# Recognising a Helical Surface: A Minibinder against a PH Domain-Containing Protein

The target is a PH domain-containing protein from Streptomycetaceae, of which the sequence shown may be a single domain.

Target sequence: MSDSPTTPAEIDAWLLALIAFDVIHDAAQGPNGTWIVRRTSDARPEVLHTPDKAADFVARMQLATRRTALRDAA

Starting binder, 88 residues: MSKEKRLKIADRAVDFVKKNPGLSPLKILAIFLQAIPAIFADESDEEVERLQKELRKVHERELKKDPNISSNDLAQKFYEFLKKKINQ

Backbone model:
Amino acid sequence: MSDSPTTPAEIDAWLLALIAFDVIHDAAQGPNGTWIVRRTSDARPEVLHTPDKAADFVARMQLATRRTALRDAA
Amino acid sequence: MSKEKRLKIADRAVDFVKKNPGLSPLKILAIFLQAIPAIFADESDEEVERLQKELRKVHERELKKDPNISSNDLAQKFYEFLKKKINQ
């Protein structure tokens, strides 16, 4: 995935996609245009303070998805 | 990866949309865009990106045809795209 999401709506959509594939546990919008994400059900919440930070988080999780799929296929 | 394993990943995307009524077309697109690198993990980065671009075009085309397309119908259109690509 080479595109970075730049709008809050795109970020929301990508975070949901990560939830759908169990890459992260959940995500919610927080105050002042932030997102609060948890990687697992018992993980500390991570706060994504800006759309740029949220896009970086999504990109890192997307890269991890492909590496996991390659490992499982081997 | 076997065609059966690839289809199960595509089925998972459809099942998520069915379990979550009211998803916007953008969210449904993101779910299926996420499925592509998992289904085609053994292909090149360029091929994965090409498939994702093709799916974005399907999304644009289907919304032009029917801006009120249901979530399940849109997901089915995306599923048929993936199934075709899995089977070549």

Both the structures and the binding outcomes described here are computed, and none has been tested by experiment.

## A35→S / E43→Q

The first variant changes two binder positions. A35, on helix 2, packs against the target's F21. E43, in the loop that follows helix 2, forms a hydrogen bond from its backbone to the target's R66. Serine adds a small hydroxyl group at the first position, and glutamine removes a negative charge at the second.

The pair is predicted to be tolerated, with binding about level with the starting design, which remains the parent sequence. S35 still packs on F21, and the backbone of Q43 still bonds to R66. Both substitutions are modest in size, which probably explains why the interface hardly notices them.

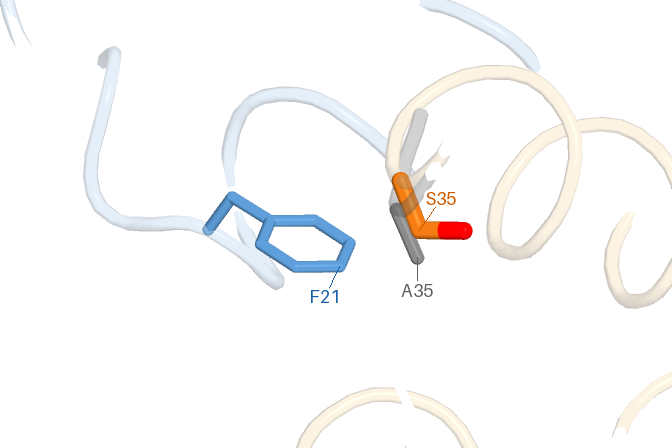
Close-up of A35→S near the target's F21, with the old side chain in gray, the new one in orange and target residues in blue. The close-ups each come from a single predicted structure, whose polar contacts are dashed; only those that persist from model to model count as bonds in the text.

## A30→L / A41→L

Two alanines become leucines. A30, on helix 2, packs on the target's A13 and W14. A41, in the loop after that helix, packs on A69 and L70 while its backbone bonds to R66.

The variant is predicted to be severely damaging to binding, and the parent sequence stands. The model no longer places the binder on the target with any confidence, so there are no new contacts to interpret. Leucine is much larger than alanine, and one or both sites may lack room for it, but the paired test cannot say which.

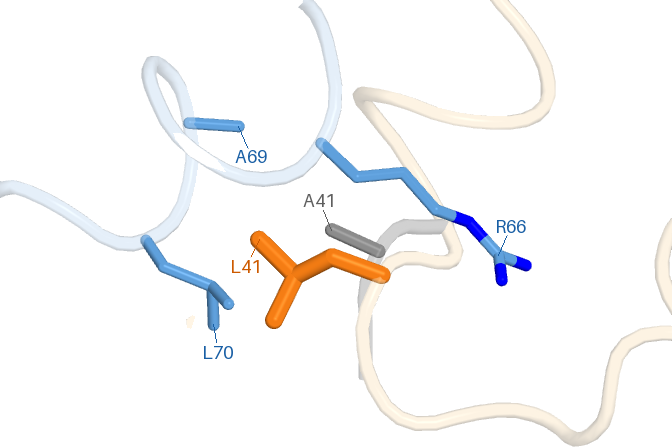
Close-up of A41→L, with the target's R66, A69 and L70.

## F16→L

F16 lies on helix 1 and packs on the target's L16 and A20. The substitution exchanges an aromatic ring for a smaller, branched aliphatic chain, and it is made alone.

It outperforms the parent sequence in silico and is carried forward. L16 of the binder now packs on the target's A20 and F21. Nearby, the binder's I31 gains packing on the target's L16 and F21, and Q34 gains packing on L18. A plausible reading is that the less bulky side chain lets neighboring residues settle closer to the target.

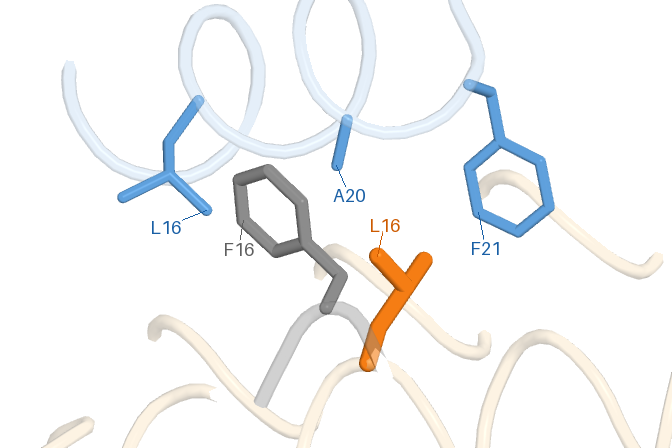
Close-up of F16→L, with the target's L16, A20 and F21.

## A38→L / A41→I

With L16 in place, two more alanines are enlarged. A38, near the end of helix 2, comes only marginally close to the target's T65 and A69. A41 packs on R66 and L70 and bonds to R66 through its backbone.

The double substitution is expected to reduce affinity greatly, and neither change is kept. L38 does gain packing on F21 and T65, and I41 packs on A69 and L70. However, position 41 loses its backbone bond to R66, although the backbone of P37 picks one up. The binder's L16 also loses its packing on F21, and Q34 its packing on L18. The added bulk probably shifts the binder, so that new local contacts come at the expense of established ones.

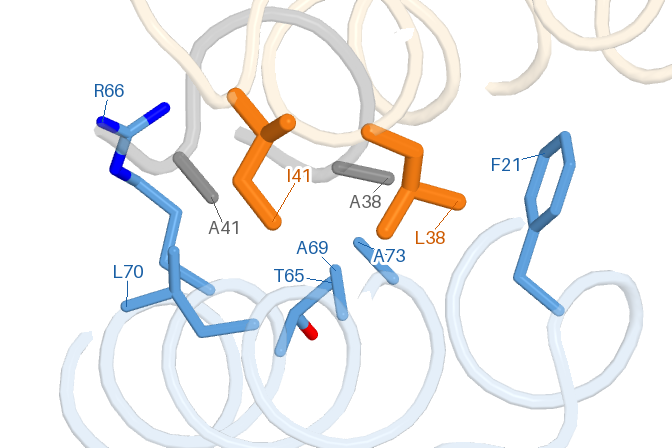
Close-up of A38→L and A41→I, with the target's F21, T65, R66, A69, L70 and A73.

## E43→Q

The glutamine from the first variant returns, this time by itself and in the parent sequence that carries L16. E43 offers the target a backbone hydrogen bond to R66; its side chain makes no listed contact of its own.

Here the substitution is predicted to diminish binding, so E43 stays. The backbone bond to R66 is unchanged in the model, and the contacts give no reason for the loss.

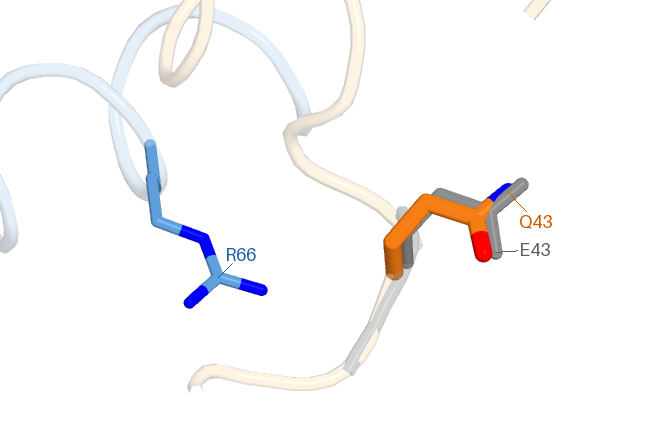
Close-up of E43→Q beside the target's R66.

## R12→E / L16→A / E43→R

This variant alters three binder positions. On helix 1, R12 packs on the target's F21, forms a salt bridge with D22, and uses its side chain to bond to the backbone of A20. L16 packs on A20 and F21. E43 makes its usual backbone bond to R66. Two of the substitutions reverse a charge, and the third trims a leucine to alanine.

The triple variant underperforms in silico, and the parent sequence is unchanged. E12 has no steady contact with the target, and A16 only grazes A20. R43 keeps the backbone bond, and M1 of the binder gains packing on A73. Placing a negative charge opposite D22 is likely to be unfavorable, and alanine offers less surface for packing, though the test does not separate the three effects.

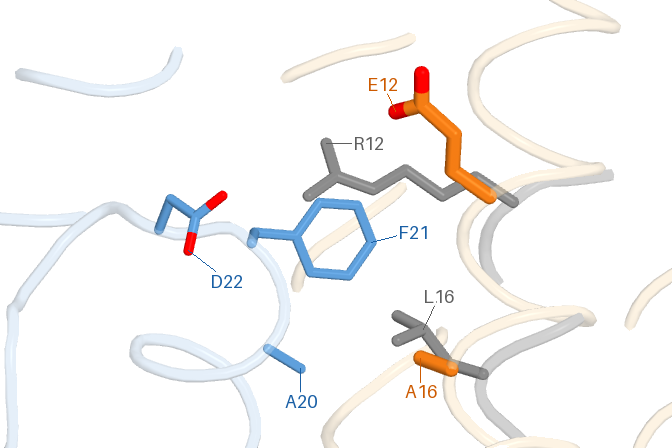
Close-up of R12→E and L16→A, with the target's A20, F21 and D22.

## K27→W / S44→Q / V48→D

K27, on helix 2, packs on the target's A13 and L16. S44, in the loop, and V48, on helix 3, both sit at the margin of R66. The substitutions introduce a large aromatic ring, a longer polar chain and a negative charge.

The combination is predicted to be strongly damaging and is dropped. D48 does form a salt bridge with R66, and W27 still packs on A13 and L16. Yet the binder's L23 loses its packing on L16, and I31 loses L16 and A17. The bulk of tryptophan may push these neighbors away, and the new salt bridge evidently does not compensate.

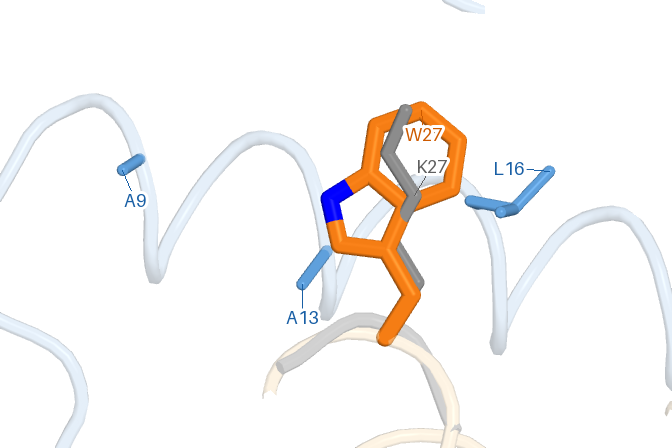
Close-up of K27→W, with the target's A9, A13 and L16.

## L33→E / F40→M / D42→N

All three positions lie at the edge of the interface. L33 and F40, on helix 2, sit near the target's W14 and R66 respectively, and D42, in the loop, sits near R66 and L70. None makes substantial contact in the parent sequence.

The variant is predicted to diminish binding, and all three original residues remain. E33 and M40 keep the same marginal contacts, N42 stays near L70 only, and A41 gains packing on A69. A charged glutamate beside the aromatic W14 is a poorer match than leucine, which may contribute, but the contacts shift too little to settle the matter.

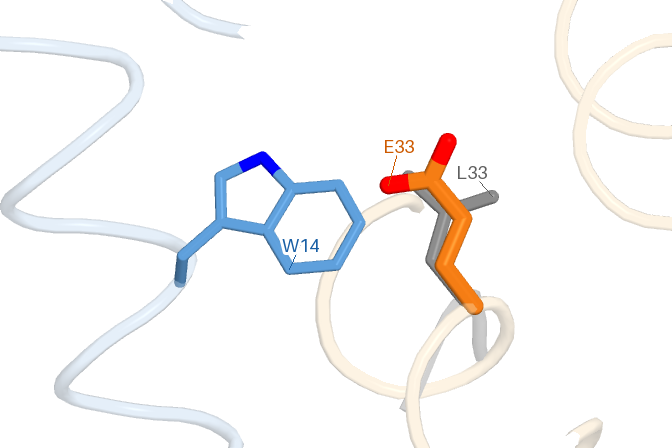
Close-up of L33→E beside the target's W14.

## K27→M / A35→T / E43→H

K27 packs on the target's A13 and L16, A35 on F21, and E43 bonds to R66 through its backbone. Methionine removes a charge, threonine adds a little bulk, and histidine replaces an acid with an aromatic ring.

Together they are expected to reduce affinity, and the parent sequence stays as it was. All three new residues repeat the contacts of the old ones. The visible loss is at Q34, which no longer packs on A17 or L18. Slight crowding from T35, one residue along, could be responsible, but this remains a guess.

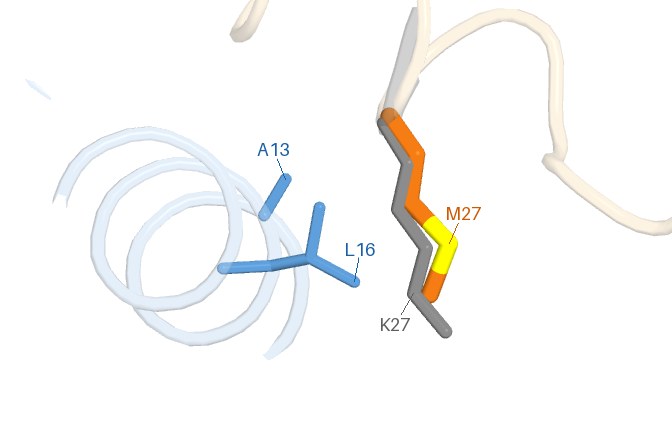
Close-up of K27→M, with the target's A13 and L16.

## K5→F / P37→L / L51→I

K5, on helix 1, lies at the margin of the target's D72 and A73. P37, on helix 2, packs on R66. L51, on helix 3, has no steady contact with the target. The first substitution replaces a charged chain with an aromatic one, and the other two place aliphatic residues.

The trio is predicted to boost binding, and all three substitutions are carried forward. F5 packs firmly on D72 and A73, joined there by M1 on A73. L37 reaches Q62 as well as R66, while Q34 gives up its packing on L18. The extra nonpolar surface at positions 5 and 37 is the likely source of the gain, although their shares cannot be separated; I51 still touches nothing on the target.

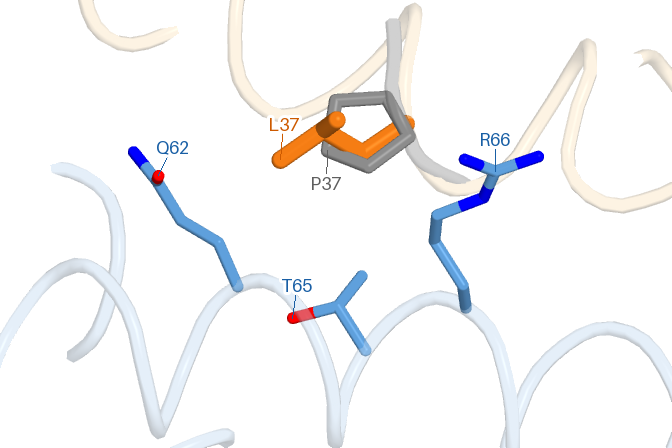
Close-up of P37→L, with the target's Q62, T65 and R66.

## R12→K / A38→K

R12 packs on the target's F21, pairs with D22 and bonds to the backbone of A20. A38 is only marginally in contact with T65 and A69. Both positions become lysine.

The variant is predicted to be tolerated, with no clear change, and the parent sequence is retained. K12 keeps the packing on F21 and the salt bridge with D22 but loses the bond to A20. K38 packs on F21, T65 and A69. Preserving the positive charge at position 12 probably helps to limit the harm.

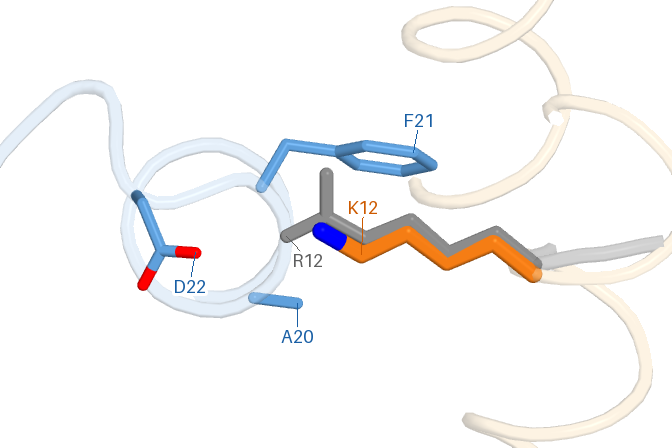
Close-up of R12→K, with the target's A20, F21 and D22.

## R12→V / L26→Y

R12 is tested again, now with an uncharged replacement. Its partner in this variant, L26 on helix 2, packs on the target's A9, E10 and A13.

The pair is predicted to be severely damaging, and both original residues stay. V12 only brushes F21, losing the salt bridge with D22 and the bond to A20. Y26 is reduced to marginal contact with E10 and A13. The short, neutral valine cannot pair with D22, and the larger, more polar tyrosine appears to suit the small residues around A13 less well than leucine.

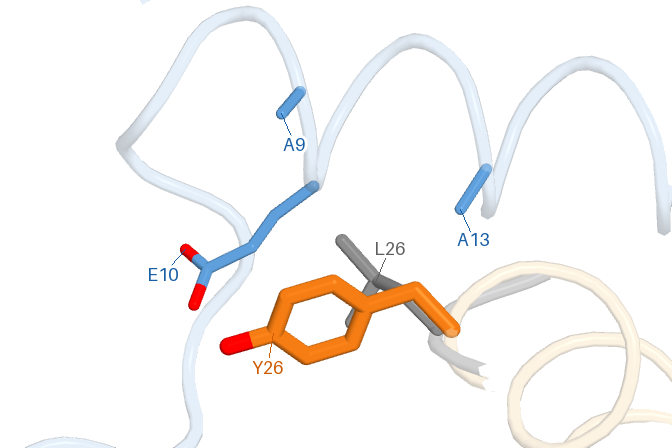
Close-up of L26→Y, with the target's A9, E10 and A13.

## Q34→L / L37→I

Both positions are on helix 2. Q34 packs on the target's A17 and F21 and forms a hydrogen bond to T65. L37 packs on Q62 and R66. One substitution gives up a polar group, while the other only changes the branching of an aliphatic chain.

The variant outperforms the parent sequence in silico, and both changes are kept. L34 loses the bond to T65 but packs on W14, A17, L18, F21 and T65. I37 repeats the contacts of L37. Elsewhere, the side chain of R12 now bonds to the backbone of F21 rather than A20, and R56 forms a salt bridge with D3. The wider nonpolar contact of L34 is the most visible likely cause, though the pair was not split.

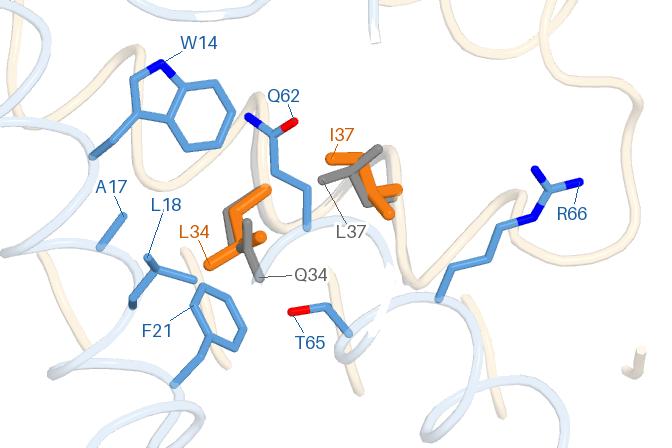
Close-up of Q34→L and L37→I, with the target's W14, A17, L18, F21, Q62, T65 and R66.

## R12→K / I37→D / D45→E

R12 packs on the target's F21, pairs with D22 and bonds to the backbone of F21. I37 packs on Q62 and R66. D45, on helix 3, forms a salt bridge with R66. Two substitutions conserve charge, and the third puts an acid in place of an aliphatic chain.

Binding is predicted to stay about the same, so the parent sequence is not replaced. That is surprising given the contacts: K12 retains only its packing on F21, E45 has just marginal contact with L63 and R66, and the salt bridge between R56 and D3 disappears, as does the packing of A30 on W14. D37 gains a hydrogen bond to Q62 and still packs on it. These changes do not explain why the overall result holds.

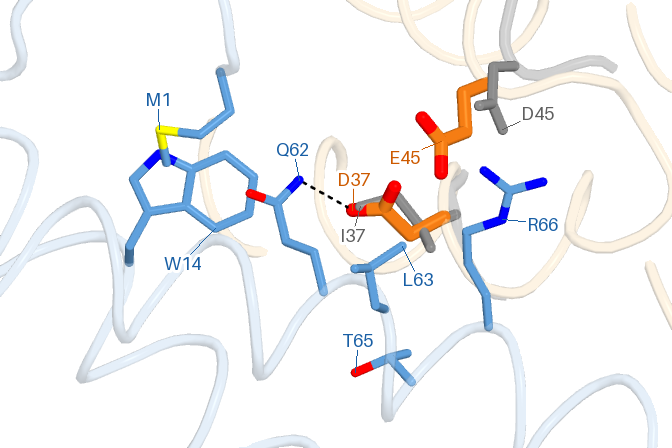
Close-up of I37→D and D45→E, with the target's M1, W14, Q62, L63, T65 and R66.

## E43→M

E43 is changed alone once more, this time to a nonpolar residue. As before, its contact with the target is the backbone bond to R66.

The substitution is predicted to be neutral, and E43 remains. M43 makes the same backbone bond. Since that bond does not depend on the side chain, it is unsurprising that it survives.

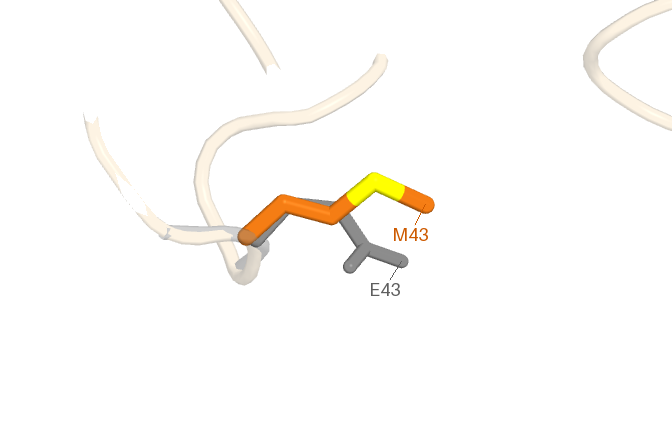
Close-up of E43→M, where no target residue is close enough to be drawn.

## K27→I / I37→M / A41→W

K27 packs on the target's A13 and L16, I37 on Q62 and R66, and A41 on R66 and L70, with a backbone bond to R66. The largest change in size is at position 41, from alanine to tryptophan.

The triple variant is expected to reduce affinity greatly, and none of it is kept. All three new residues preserve the listed contacts of the old ones. What disappears is the packing of the binder's L23 and I31 on the target's L16. Bulk at position 41 or the lost charge at position 27 could each contribute, and the test cannot distinguish them.

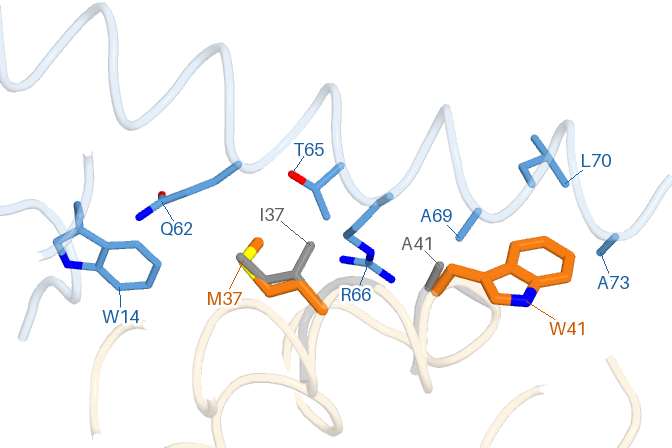
Close-up of I37→M and A41→W, with the target's W14, Q62, T65, R66, A69, L70 and A73.

## K53→M

K53, on helix 3, comes only marginally close to the target's S2. Methionine has a similar length but no charge.

The substitution is predicted to be tolerated, without a clear gain, and K53 is retained. M53 makes no steady contact with the target. So little contact existed beforehand that there was probably little to lose.

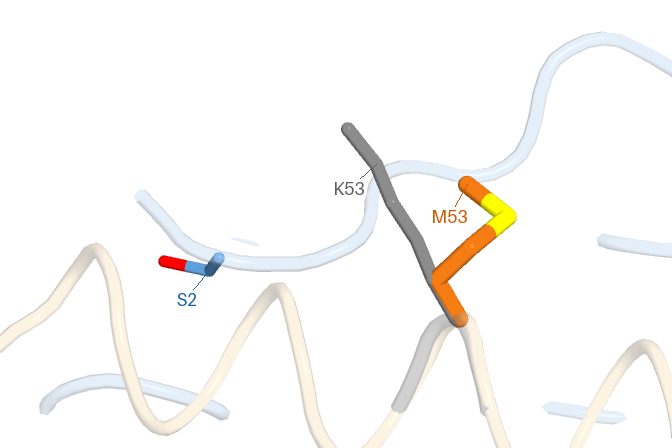
Close-up of K53→M near the target's S2.

## The Final Sequence

The best design is the parent sequence that emerged from Q34→L / L37→I. It carries F5, L16, L34, I37 and I51, and is predicted to bind far better than the starting design.

Final binder: MSKEFRLKIADRAVDLVKKNPGLSPLKILAIFLLAIIAIFADESDEEVERIQKELRKVHERELKKDPNISSNDLAQKFYEFLKKKINQ

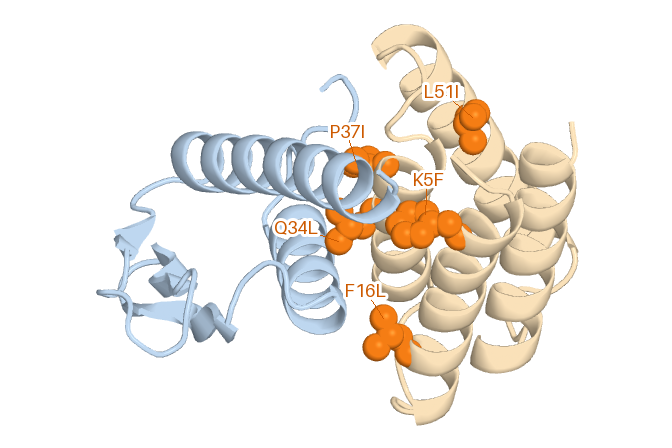
The whole final complex, with the target in pale blue, the binder in pale orange and the side chains that differ from the start as orange spheres.

## What This Target Wants from a Binder

The predictions favor a nonpolar stripe along binder helices 1 and 2, laid against the target's A13, W14, A17, A20 and F21. Leucine at position 16 is the best-supported choice, because F16→L was tested alone. Leucine at 34 and an aliphatic residue at 37 appear in improved variants, but always with other changes, and aspartate at 37 was also tolerated in combination. L26 is best left as it is, since its one replacement, tyrosine, came in a strongly damaging pair. At the edge, an aromatic residue at position 5 provides packing on D72 and A73.

Charge matters around this stripe. Position 12, near D22, favors a positive side chain: lysine is tolerated in two combinations, while glutamate and valine both occur in weakened variants. D45 can pair with R66, yet the loss of that salt bridge was tolerated in one combination, and adding another through D48 did not rescue its variant.

The loop at 41 to 43 meets R66 largely through its backbone. A41 is best kept small, as leucine, isoleucine and tryptophan all appear in strongly damaging variants, though never alone. At E43 no replacement brings a predicted gain, and results range from neutral to harmful. K27 also merits caution: tryptophan, methionine and isoleucine all accompany losses, even where its direct contacts persist.

The broader lesson is to add nonpolar surface where the target has room for it, keep positive charge near D22, and avoid bulk where the binder already fits closely. A new contact is not a gain if it disturbs the neighbors that hold the interface together.